The target is antibiotic biosynthesis monooxygenase from Gammaproteobacteria, with this sequence: MIIVHGIIPIKAAQRDKALDLARVMSEATQTEDGCISYEFYVGLRDPNTLILLQEWENMEALAGHLRTDHMRVFLDELPNVLAGQVMTRRYAVQAEPEPAKETGSPPPIIH

The starting binder is a nanobody, numbered sequentially along its chain: QVQLVESGGGLAKPGGSLRLSCVATGTILDAIAVGWYRQAPGKDRELVAEIFAVIFFRYADSVKGRFTISRDDAKNAVYLQMSDLKSEDTAVYYCNIENYYDDDDDDEVEDYWGQGTRVTVSS

Co-folded model of the target and the binder:
Amino acid sequence: MIIVHGIIPIKAAQRDKALDLARVMSEATQTEDGCISYEFYVGLRDPNTLILLQEWENMEALAGHLRTDHMRVFLDELPNVLAGQVMTRRYAVQAEPEPAKETGSPPPIIH
Amino acid sequence: QVQLVESGGGLAKPGGSLRLSCVATGTILDAIAVGWYRQAPGKDRELVAEIFAVIFFRYADSVKGRFTISRDDAKNAVYLQMSDLKSEDTAVYYCNIENYYDDDDDDEVEDYWGQGTRVTVSS
């Protein structure tokens, strides 16, 4: 399972456009094969910070997502609403104490 | 297949700046990740900076605020702007590009690495 966690600073003047872009992107992405979850969240302390949390079954699903038409549209529009770089946080994810998953793959070591 | 050509390493004094460049022989637009790693003598290779999934930036804690990764998709290039250099930044720096290949029975990421460029920071 691949987890992607992003922190997205948006321009206050473009907030409505950013939220609409995020909603459209989320709706399209949730229909993709191998998408476990894909959702944007608004920060309580700073409503101009979005958190994007994505879960993908495997790297094939994530790579397919990067090639979609809705991803291309999202990337074309995103610079118009960003206040800064989209930052990522990576966590060492320990599986629940359950039988081994079919994939058996650990998180990428580049964390 | 992708080949990476690195440049920009060299000798610097503490507080100085360097800009590393990495030019790929193919498009980097579809890459899963592009990044810079470093390896100091007797240490493991460590992440310095990464752009993951086109738009997600990550930095090692030791370089935050001093180093900036960037990419130029028109030139198929990845850059590392290094500022406020410290002696502990002395290492061989490697460019990395991760691609996904959906071949016959393999869904693993394939890594491409540059030859490395040496950065030496000494007074």
């Amino acid at each position: 399972m691949i987890i992607v966690h992003g922190i997205i600073p948006i321009k206050a003047a473009q907030r409505d456009k950013a939220l609409d872009l995020a909603r459209v992107m989320s709706e399209a992405t949730q229909t993709e094969d191998g998408c476990i979850s894909y959702e944007f969240y608004v920060g309580l302390r700073d409503p101009n910070t979005l958190i994007l949390l994505q879960e993908w079954e495997n790297m094939e699903a994530l790579a397919g997502h990067l090639r979609t038409d809705h991803m291309r549209v999202f990337l074309d529009e995103l610079p118009n609403v960003l206040a800064g770089q989209v930052m990522t946080r990576r966590y060492a994810v320990q599986a629940e104490p359950e039988p081994a998953k079919e994939t058996g793959s650990p998180p990428p070591i580049i964390h | 297949q992708v080949q990476l050509v690195e440049s920009g390493g060299g000798l610097a004094k503490p507080g100085g700046s360097l800009r590393l460049s990495c030019v790929a022989t193919g498009t980097i637009l579809d890459a899963i990740a592009v990044g810079w790693y470093r390896q100091a003598p007797g240490k493991d290779r460590e992440l310095v900076a990464e752009i993951f999934a086109v738009i997600f930036f990550r930095y090692a804690d030791s370089v935050k605020g001093r180093f900036t990764i960037s990419r130029d998709d028109a030139k198929n290039a990845v850059y590392l702007q290094m500022s406020d250099l410290k002696s502990e930044d002395t290492a061989v720096y490697y460019c990395n590009i991760e691609n996904y290949y959906d071949d016959d029975d393999d869904d693993e990421v394939e890594d491409y690495w540059g030859q490395g460029t040496r950065v030496t920071v000494s007074s």

All structures and binding outcomes here are computed, judged from predicted interfaces, and none has been measured.

## Variant 1: positions 52, 100 and 102

Would a variant with phenylalanine 52 to tyrosine, tyrosine 100 to serine and aspartate 102 to glutamate bind the target less well than the reference, meaning the best design so far?

Result: Yes, less well, by prediction, so the starting design remains the reference. There, the binder's Phe52, in the second variable loop (CDR2), packs against target Val4, Leu62 and Arg90. Its Tyr100, in the third loop (CDR3), packs against target Met59, Glu60 and Ala63, while Asp102 sits near Glu60, a like charge. The model finds no reliable placement for the variant, so its new contacts cannot be read. Serine is much smaller than tyrosine and probably gives up packing at position 100, but the three swaps cannot be separated.

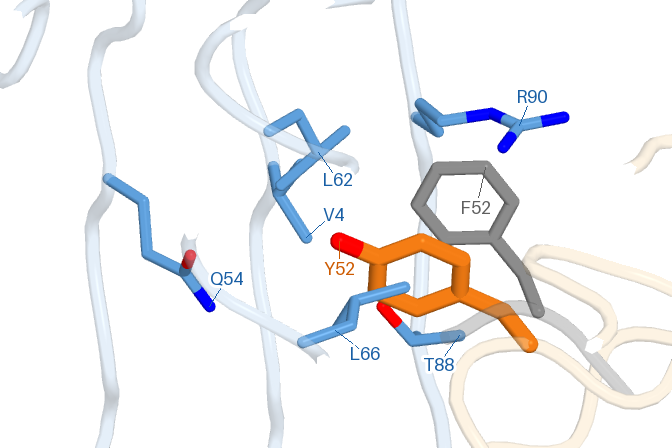
Phenylalanine 52 to tyrosine, with the old side chain in gray, the new one in orange and target residues, including Leu62, Leu66 and Arg90, in blue. The close-ups each come from a single predicted structure, whose polar contacts are dashed; some don't hold up in repeat predictions, and the text doesn't count them.

## Variant 2: positions 57 and 59

Phenylalanine 57 becomes aspartate and tyrosine 59 becomes phenylalanine. Does the predicted binding go down?

Result: Yes, it goes down, and the reference is unchanged. Both residues belong to CDR2. In the reference, the binder's Phe57 packs on target Gln85 and Met87, and its backbone pairs with the backbones of target Val86 and Thr88. Tyr59 also packs on Met87. None of this can be traced in the variant, whose modelled position is uncertain. Aspartate brings a charge to a place where an aromatic ring was packing, a likely handicap, though the swap at 59 may contribute.

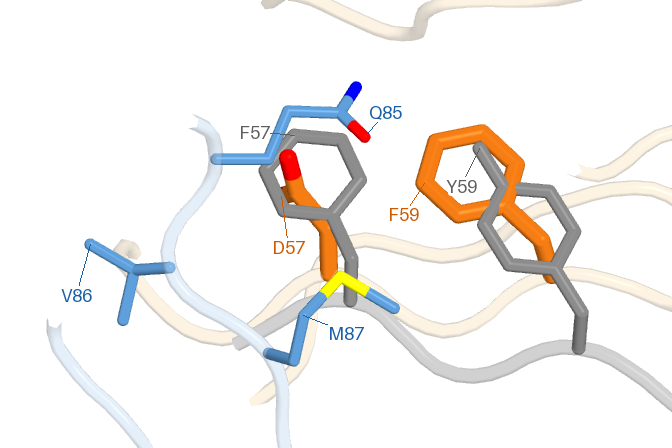
Phenylalanine 57 to aspartate and tyrosine 59 to phenylalanine, shown near target Gln85, Val86 and Met87.

## Variant 3: positions 57 and 98

Does changing phenylalanine 57 to threonine and glutamate 98 to leucine strengthen how the binder holds onto the target?

Result: No, predicted binding stays roughly where it was, and the reference is kept. Thr57 loses the packing on target Gln85 and Met87 but preserves the backbone pairing with Val86 and Thr88, and its side chain adds a hydrogen bond to the backbone of Val86. Position 98, in CDR3, has no steady target contact before or after. Elsewhere, the binder's Asp30 gains a salt bridge with target Arg67, and Ile69 gains a backbone hydrogen bond to Gln85. These polar gains may offset the lost packing.

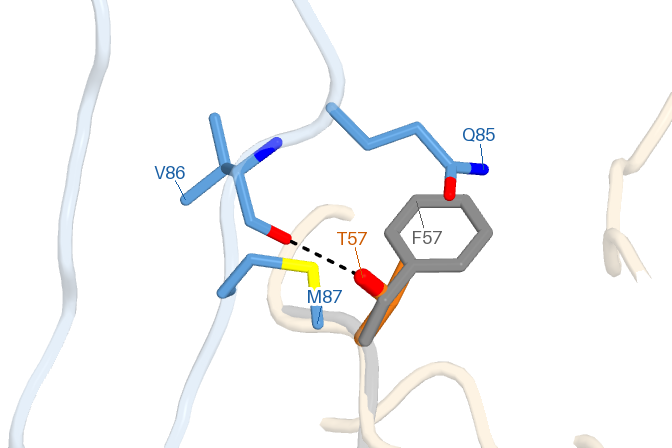
Phenylalanine 57 to threonine, shown with target Gln85, Val86 and Met87.

## Variant 4: positions 55, 58 and 108

Explain what isoleucine 55 to leucine, arginine 58 to asparagine and glutamate 108 to arginine do to the binding of the binder.

Result: Together they enhance predicted binding by a large margin, and this variant becomes the new reference. In CDR2, Leu55 still packs on target Leu75 but exchanges Leu78 for Pro79. Arg58 had sat close to target Arg90, positive beside positive; Asn58 now packs on Thr88 and Arg89. In CDR3, Arg108 comes only lightly near target Glu60. The whole pose shifts, and the binder's Ile32 and Phe52 both gain packing on Leu66, while some contacts at Phe52, Val54 and Phe56 disappear. Relief of the like charges at 58 may help, but no single swap can claim the gain.

## Variant 5: positions 50, 55 and 100

Would a variant with glutamate 50 to aspartate, leucine 55 to lysine and tyrosine 100 to proline bind the target less well than the reference?

Result: Yes, far less well, by prediction; the reference stands. Its Glu50, in CDR2, forms a salt bridge with target Arg90, and its Leu55 packs on Leu75 and Pro79. Its Tyr100 packs on Glu60, Ala63 and Arg67 and makes a backbone hydrogen bond to Arg67. The variant has no dependable modelled interface to compare. Lysine places a charge where leucine had greasy neighbors, which probably hurts, but the other two swaps touch important contacts as well.

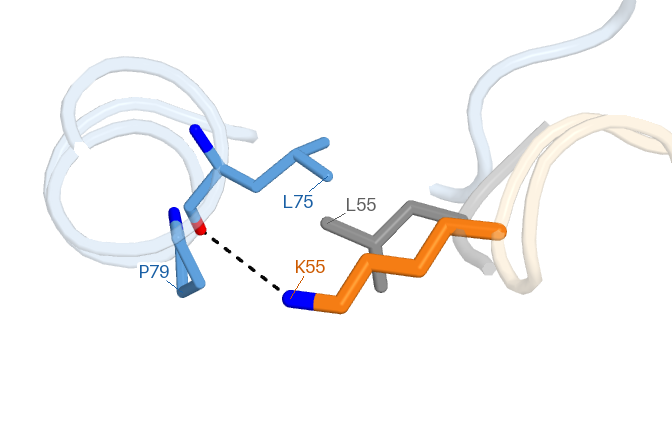
Leucine 55 to lysine, shown with target Leu75 and Pro79.

## Variant 6: positions 52 and 56

After phenylalanine 52 to valine and phenylalanine 56 to aspartate, does the predicted binding go down?

Result: Yes, it goes down a long way, and the reference does not change. Both positions are in CDR2. The reference's Phe52 packs on target Leu62, Leu66, Thr88 and Arg90, and its Phe56 covers Met71, Leu75, Leu78, Val86 and Thr88. The model cannot settle where the altered side chains go. A charged aspartate is a poor match for the mostly hydrophobic surroundings of position 56, which may account for much of the loss; the share due to Val52 is unknown.

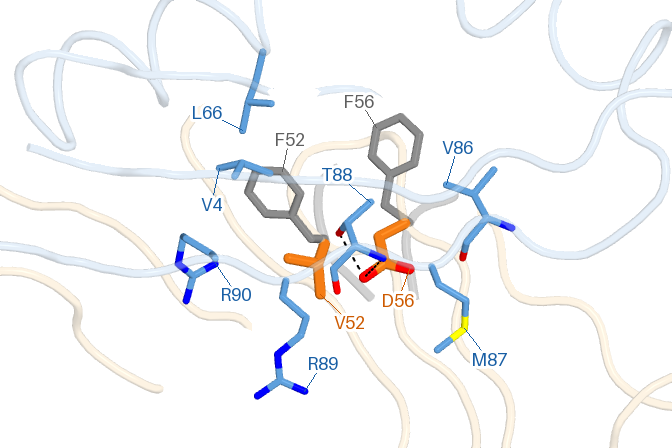
Phenylalanine 52 to valine and phenylalanine 56 to aspartate, shown with target residues including Val4, Leu66, Val86 and Thr88.

## Variant 7: positions 50, 53 and 109

Does the combination of glutamate 50 to isoleucine, alanine 53 to methionine and valine 109 to threonine strengthen the binder's hold on the target?

Result: No, predicted binding gets weaker, and the reference is retained. Ile50 has no steady target contact, so the salt bridge with target Arg90 is gone. In CDR2, Met53 packs on Leu62 as well as Leu66, where Ala53 had only Leu66. In CDR3, Thr109 makes just a faint contact with Met59, on which Val109 had packed. The pose moves, and the binder's Ile32 and Phe52 lose their packing on Leu66. An uncharged isoleucine cannot replace glutamate's charge pairing, a plausible cost among three swaps.

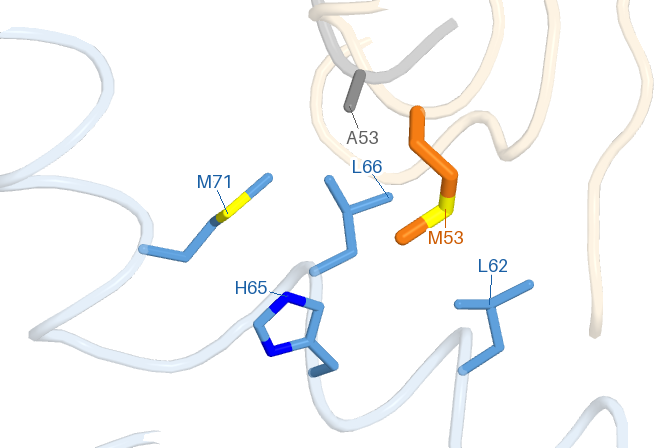
Alanine 53 to methionine, shown with target Leu62, His65, Leu66 and Met71.

## Variant 8: positions 30, 52 and 112

Explain what aspartate 30 to arginine, phenylalanine 52 to lysine and tyrosine 112 to leucine do to binding.

Result: They impair it severely, according to the prediction, and the reference carries on. Its Asp30, in the first variable loop (CDR1), lies at the edge of contact with target Arg67. Its Phe52 packs on Leu62, Leu66, Thr88 and Arg90, while Tyr112, in CDR3, has no steady target contact. No trustworthy pose emerges for the variant. Arg30 and Lys52 both bring positive charge toward target arginines, so repulsion is a reasonable suspicion, though the swaps were not tested apart.

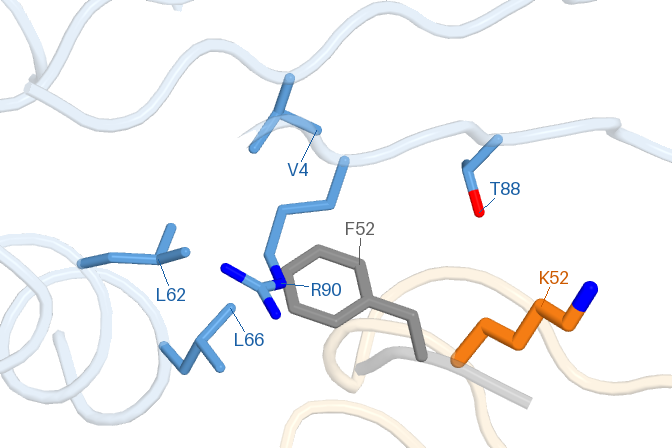
Phenylalanine 52 to lysine, shown with target residues including Leu62, Leu66, Thr88 and Arg90.

## Variant 9: positions 30, 100 and 108

Would a variant with aspartate 30 to leucine, tyrosine 100 to leucine and arginine 108 to lysine bind less well than the reference?

Result: Yes, less well, by prediction, and the reference holds. The clearest change is at position 100. The reference's Tyr100 packs on target Glu60, Ala63 and Arg67 and has a backbone hydrogen bond to Arg67; Leu100 only grazes Ala63 and Arg67. The slight contacts of Asp30 with Arg67 and of Arg108 with Glu60 also vanish. Leucine lacks tyrosine's large aromatic ring, which may explain the thinner contact, but the result belongs to all three swaps.

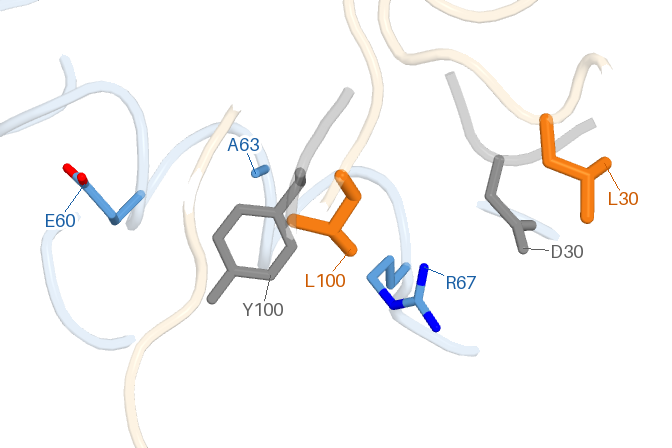
Aspartate 30 to leucine and tyrosine 100 to leucine, shown with target Glu60, Ala63 and Arg67.

## Variant 10: positions 53 and 109

With alanine 53 changed to leucine and valine 109 to methionine, does the predicted binding go down?

Result: Yes, it goes down, and the reference stays in place. Looking at position 53 alone, one might expect the opposite: Leu53 packs on target Val4, Leu62 and Leu66, whereas Ala53 reaches only Leu66. Met109 still packs on Met59. Yet the pose shifts, the binder's Ile32 loses Leu66, and its Phe52 loses both Leu62 and Leu66. A bulkier side chain at 53 may crowd these neighbors, although Met109 changed at the same time.

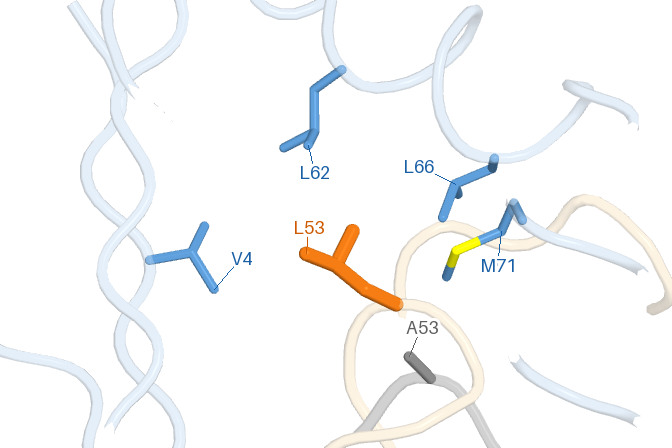
Alanine 53 to leucine, shown with target Val4, Leu62, Leu66 and Met71.

## Variant 11: positions 53, 56 and 109

Do alanine 53 to glutamate, phenylalanine 56 to lysine and valine 109 to isoleucine strengthen how the binder holds onto the target?

Result: No, predicted binding becomes much weaker, and the reference is untouched. Its Ala53 packs on target Leu66, its Val109 on Met59, and its Phe56 on Met71, Leu75, Leu78, Val86 and Thr88. The variant's own contacts are too uncertain to describe. Two charged side chains now replace hydrophobic ones in CDR2, a probable source of trouble, but the model does not reveal how much each swap contributes.

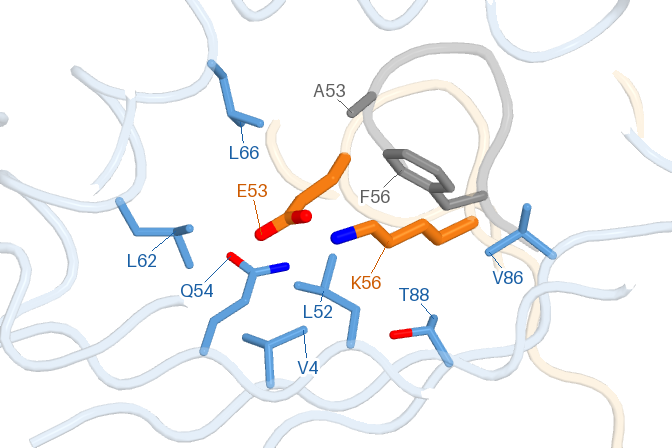
Alanine 53 to glutamate and phenylalanine 56 to lysine, shown with target residues including Val4, Leu62, Leu66 and Val86.

## Variant 12: positions 56, 57 and 100

Explain the effect on binding of phenylalanine 56 to histidine, phenylalanine 57 to valine and tyrosine 100 to glutamine.

Result: The combination impairs predicted binding badly, leaving the reference as it was. Three substantial contact residues change at once. In the reference, Phe56 packs broadly on target residues from Met71 to Thr88, Phe57 packs on Gln85 while its backbone pairs with Val86 and Thr88, and Tyr100 holds Glu60, Ala63 and Arg67. The variant's pose is unresolved. Histidine is more polar than phenylalanine and may suit the hydrophobic surroundings less, but the loss cannot be assigned to it.

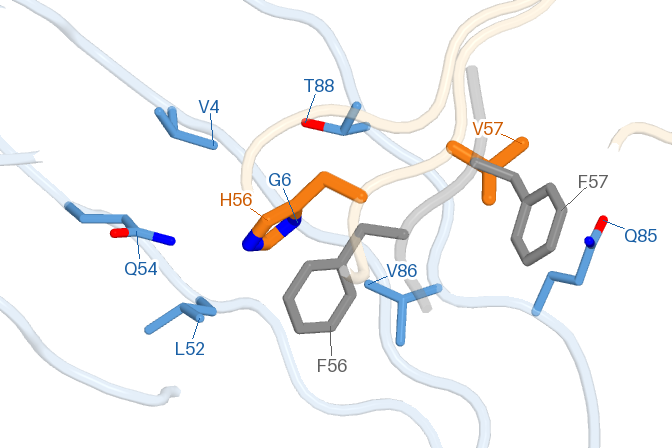
Phenylalanine 56 to histidine and phenylalanine 57 to valine, shown with target residues including Val4, Gln85, Val86 and Thr88.

## Variant 13: positions 55, 59 and 98

Would a variant with leucine 55 to isoleucine, tyrosine 59 to serine and glutamate 98 to tryptophan bind the target less well than the reference?

Result: Yes, far less well, by prediction, so the reference remains. Ile55 keeps target Leu75 and exchanges Pro79 for Leu78. Ser59 has only a marginal contact with Met87, where Tyr59 had packed. Trp98 packs on Met59, but the salt bridge between Glu98 and target Arg90 is lost. Asp30 gains a salt bridge with Arg67, evidently not enough to compensate. Serine's small size may cost packing at 59, though the contacts do not show which swap matters most.

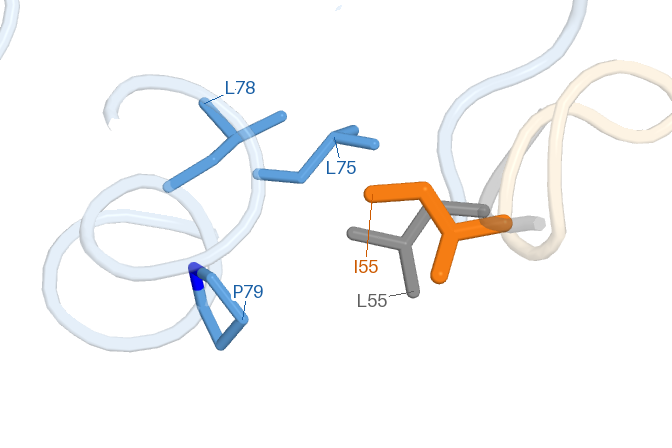
Leucine 55 to isoleucine, shown with target Leu75, Leu78 and Pro79.

## Variant 14: positions 33, 57 and 58

Alanine 33 becomes tryptophan, phenylalanine 57 becomes glutamine and asparagine 58 becomes tryptophan. Does the predicted binding go down?

Result: Yes, it drops sharply, and the reference is not replaced. Trp33, in CDR1, gains packing on target Met59, Leu62 and Arg90. Gln57 hydrogen-bonds to Gln85 and keeps the backbone pairing with Val86 and Thr88. Trp58 retains Thr88 but loses Arg89. Meanwhile, the pose shifts, the binder's Glu50 loses its salt bridge with Arg90, and Phe52 loses Leu62 and Thr88. The bulk of two new tryptophans may push these neighbors away; retained backbone pairing does not rescue the variant.

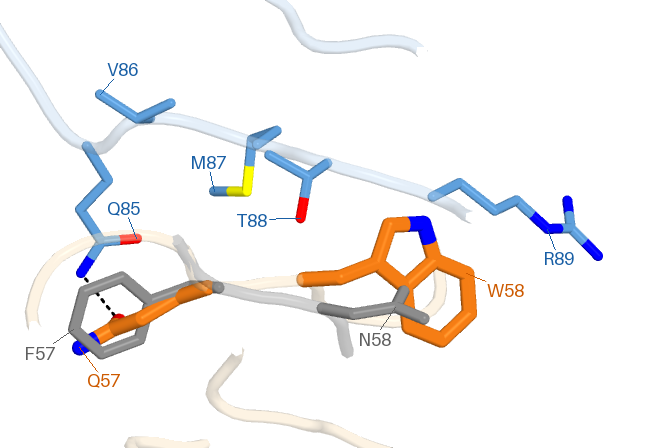
Phenylalanine 57 to glutamine and asparagine 58 to tryptophan, shown with target Gln85, Val86, Met87, Thr88 and Arg89.

## Variant 15: positions 55, 56 and 100

Do leucine 55 to isoleucine, phenylalanine 56 to methionine and tyrosine 100 to phenylalanine strengthen the binder's grip?

Result: No, predicted binding gets weaker, and the reference persists. Ile55 keeps target Leu75 but loses Pro79. Met56 keeps Val86 and Thr88 but gives up Met71, Leu75 and Leu78. Phe100 still packs on Glu60, Ala63 and Arg67, without the backbone hydrogen bond to Arg67. Methionine is hydrophobic but has no aromatic ring, which may explain the reduced packing at 56. The other two swaps could also share the cost.

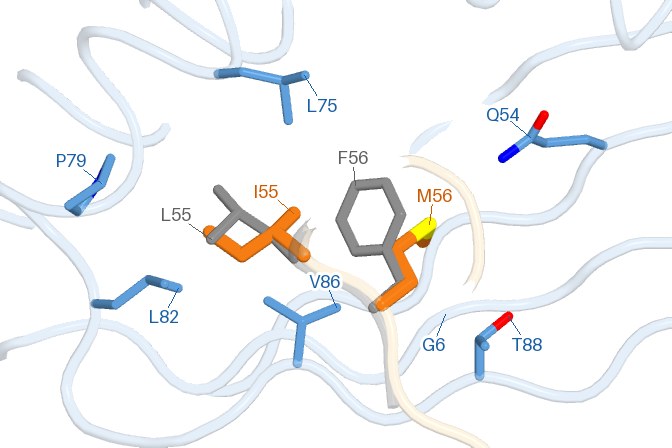
Leucine 55 to isoleucine and phenylalanine 56 to methionine, shown with target residues including Leu75, Pro79, Val86 and Thr88.

## Variant 16: positions 52, 57 and 111

Explain what phenylalanine 52 to aspartate, phenylalanine 57 to histidine and aspartate 111 to arginine do to the binding of the binder.

Result: They impair it strongly, by prediction, and the reference endures. Its Phe52 packs on target Leu62, Leu66, Thr88 and Arg90, and its Phe57 packs on Gln85 beside the backbone pairing. Asp111, in CDR3, has only a slight contact with Pro108. The variant's arrangement cannot be modelled with confidence. Asp52 could in principle attract Arg90, but it also puts a charge near two leucines, a likely penalty within this three-part change.

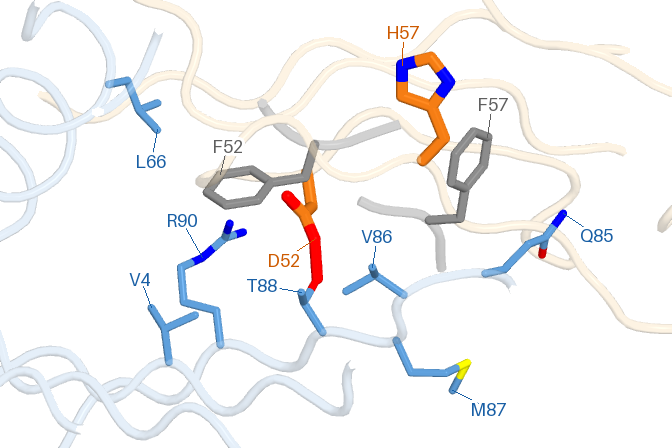
Phenylalanine 52 to aspartate and phenylalanine 57 to histidine, shown with target residues including Leu66, Gln85, Val86 and Arg90.

## Variant 17: positions 55 and 98

Would a variant with leucine 55 to serine and glutamate 98 to glutamine bind less well than the reference?

Result: No, about as well, by prediction; the reference is kept. Ser55 has only weak contact with target Leu75 and Val86, replacing leucine's packing on Leu75 and Pro79. Gln98 substitutes a hydrogen bond to Arg90 for glutamate's salt bridge. The binder's Tyr100 gains packing on Gly64, and Val109 gains a backbone hydrogen bond to Glu60, while Phe52 loses Thr88. Glutamine is uncharged but still polar, so it may preserve enough of the link to Arg90.

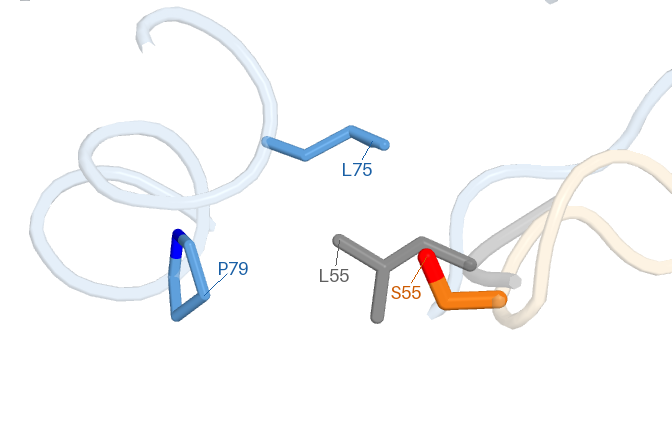
Leucine 55 to serine, shown with target Leu75 and Pro79.

## Variant 18: positions 52 and 111

After phenylalanine 52 to leucine and aspartate 111 to histidine, does the predicted binding go down?

Result: No, it goes up instead, by a large margin, and this variant becomes the reference. The gain is not from more packing at 52: Leu52 keeps target Leu66 but loses Leu62, Thr88 and Arg90, and the binder's Ile32 loses Met59 and Leu66. His111 has no steady target contact. What appears is polar: backbone hydrogen bonds from Phe57 to Thr88 and from Tyr59 to Arg89, plus a hydrogen bond from Asn58 to Arg89. Leucine is smaller yet still hydrophobic, which may let these neighbors settle, but the two swaps were not separated.

## Variant 19: positions 57 and 107

Does changing phenylalanine 57 to valine and aspartate 107 to tyrosine strengthen how the binder holds onto the target?

Result: No, predicted binding gets far weaker, and the reference is kept. Val57 still packs on target Gln85 and pairs with the backbones of Val86 and Thr88, but the additional backbone hydrogen bond to Thr88 is lost. So are the hydrogen bonds of Asn58 and Tyr59 to Arg89, and Tyr100's packing on Gly64. Position 107, in CDR3, stays only loosely near Glu60. Valine is smaller than phenylalanine and not aromatic, so it may support this stretch less well, though Tyr107 could also matter.

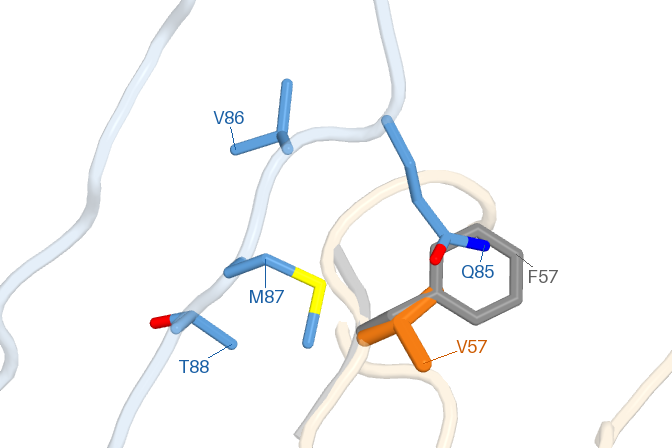
Phenylalanine 57 to valine, shown with target Gln85, Val86, Met87 and Thr88.

## What this target wants from a binder

The best design overall is variant 18, which differs from the start by leucine at 52 and 55, asparagine at 58, arginine at 108 and histidine at 111, and is predicted to bind far better: QVQLVESGGGLAKPGGSLRLSCVATGTILDAIAVGWYRQAPGKDRELVAEILAVLFFNYADSVKGRFTISRDDAKNAVYLQMSDLKSEDTAVYYCNIENYYDDDDDDRVEHYWGQGTRVTVSS

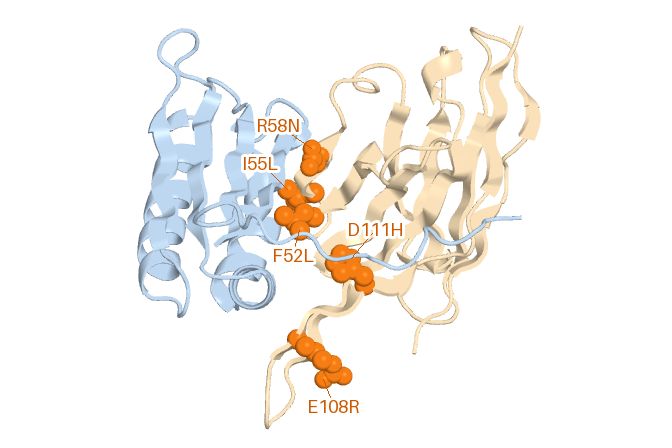
The whole final complex, with the target in pale blue, the binder in pale orange and the side chains that differ from the start as orange spheres.

Every variant combined at least two swaps, so these lessons are what the predictions favor, not proven rules for single positions.

CDR2 carries much of the interface. Position 52 favors a hydrophobic side chain of moderate size: leucine came with a large predicted gain, while tyrosine, valine, lysine and aspartate all came with predicted losses. Position 53 favors small alanine, since methionine and leucine added contacts there yet came with a predicted drop in binding. Position 56 favors phenylalanine against the target's hydrophobic patch, and its polar, charged and methionine replacements all fared worse in the predictions. At 57, backbone pairing with target Val86 and Thr88 is useful but insufficient; phenylalanine is the safest choice, though threonine held level in the starting design. Position 55 is more forgiving: leucine suits it and serine was tolerated alongside glutamine 98, but lysine came with a large predicted loss.

Target Arg90 favors acidic partners. Glutamate at 50 looks valuable, and at 98 either glutamate or glutamine can serve. Asparagine at 58 suits the neighborhood of Thr88 and Arg89 better than bulky tryptophan. In CDR3, tyrosine at 100 looks hard to replace, as all five alternatives appeared in variants predicted to bind less well, and valine at 109 is a sensible choice against Met59.

The predictions favor avoiding positive charge beside target Arg67, Arg89 or Arg90, charge buried among the leucines, and added bulk that displaces neighboring contacts.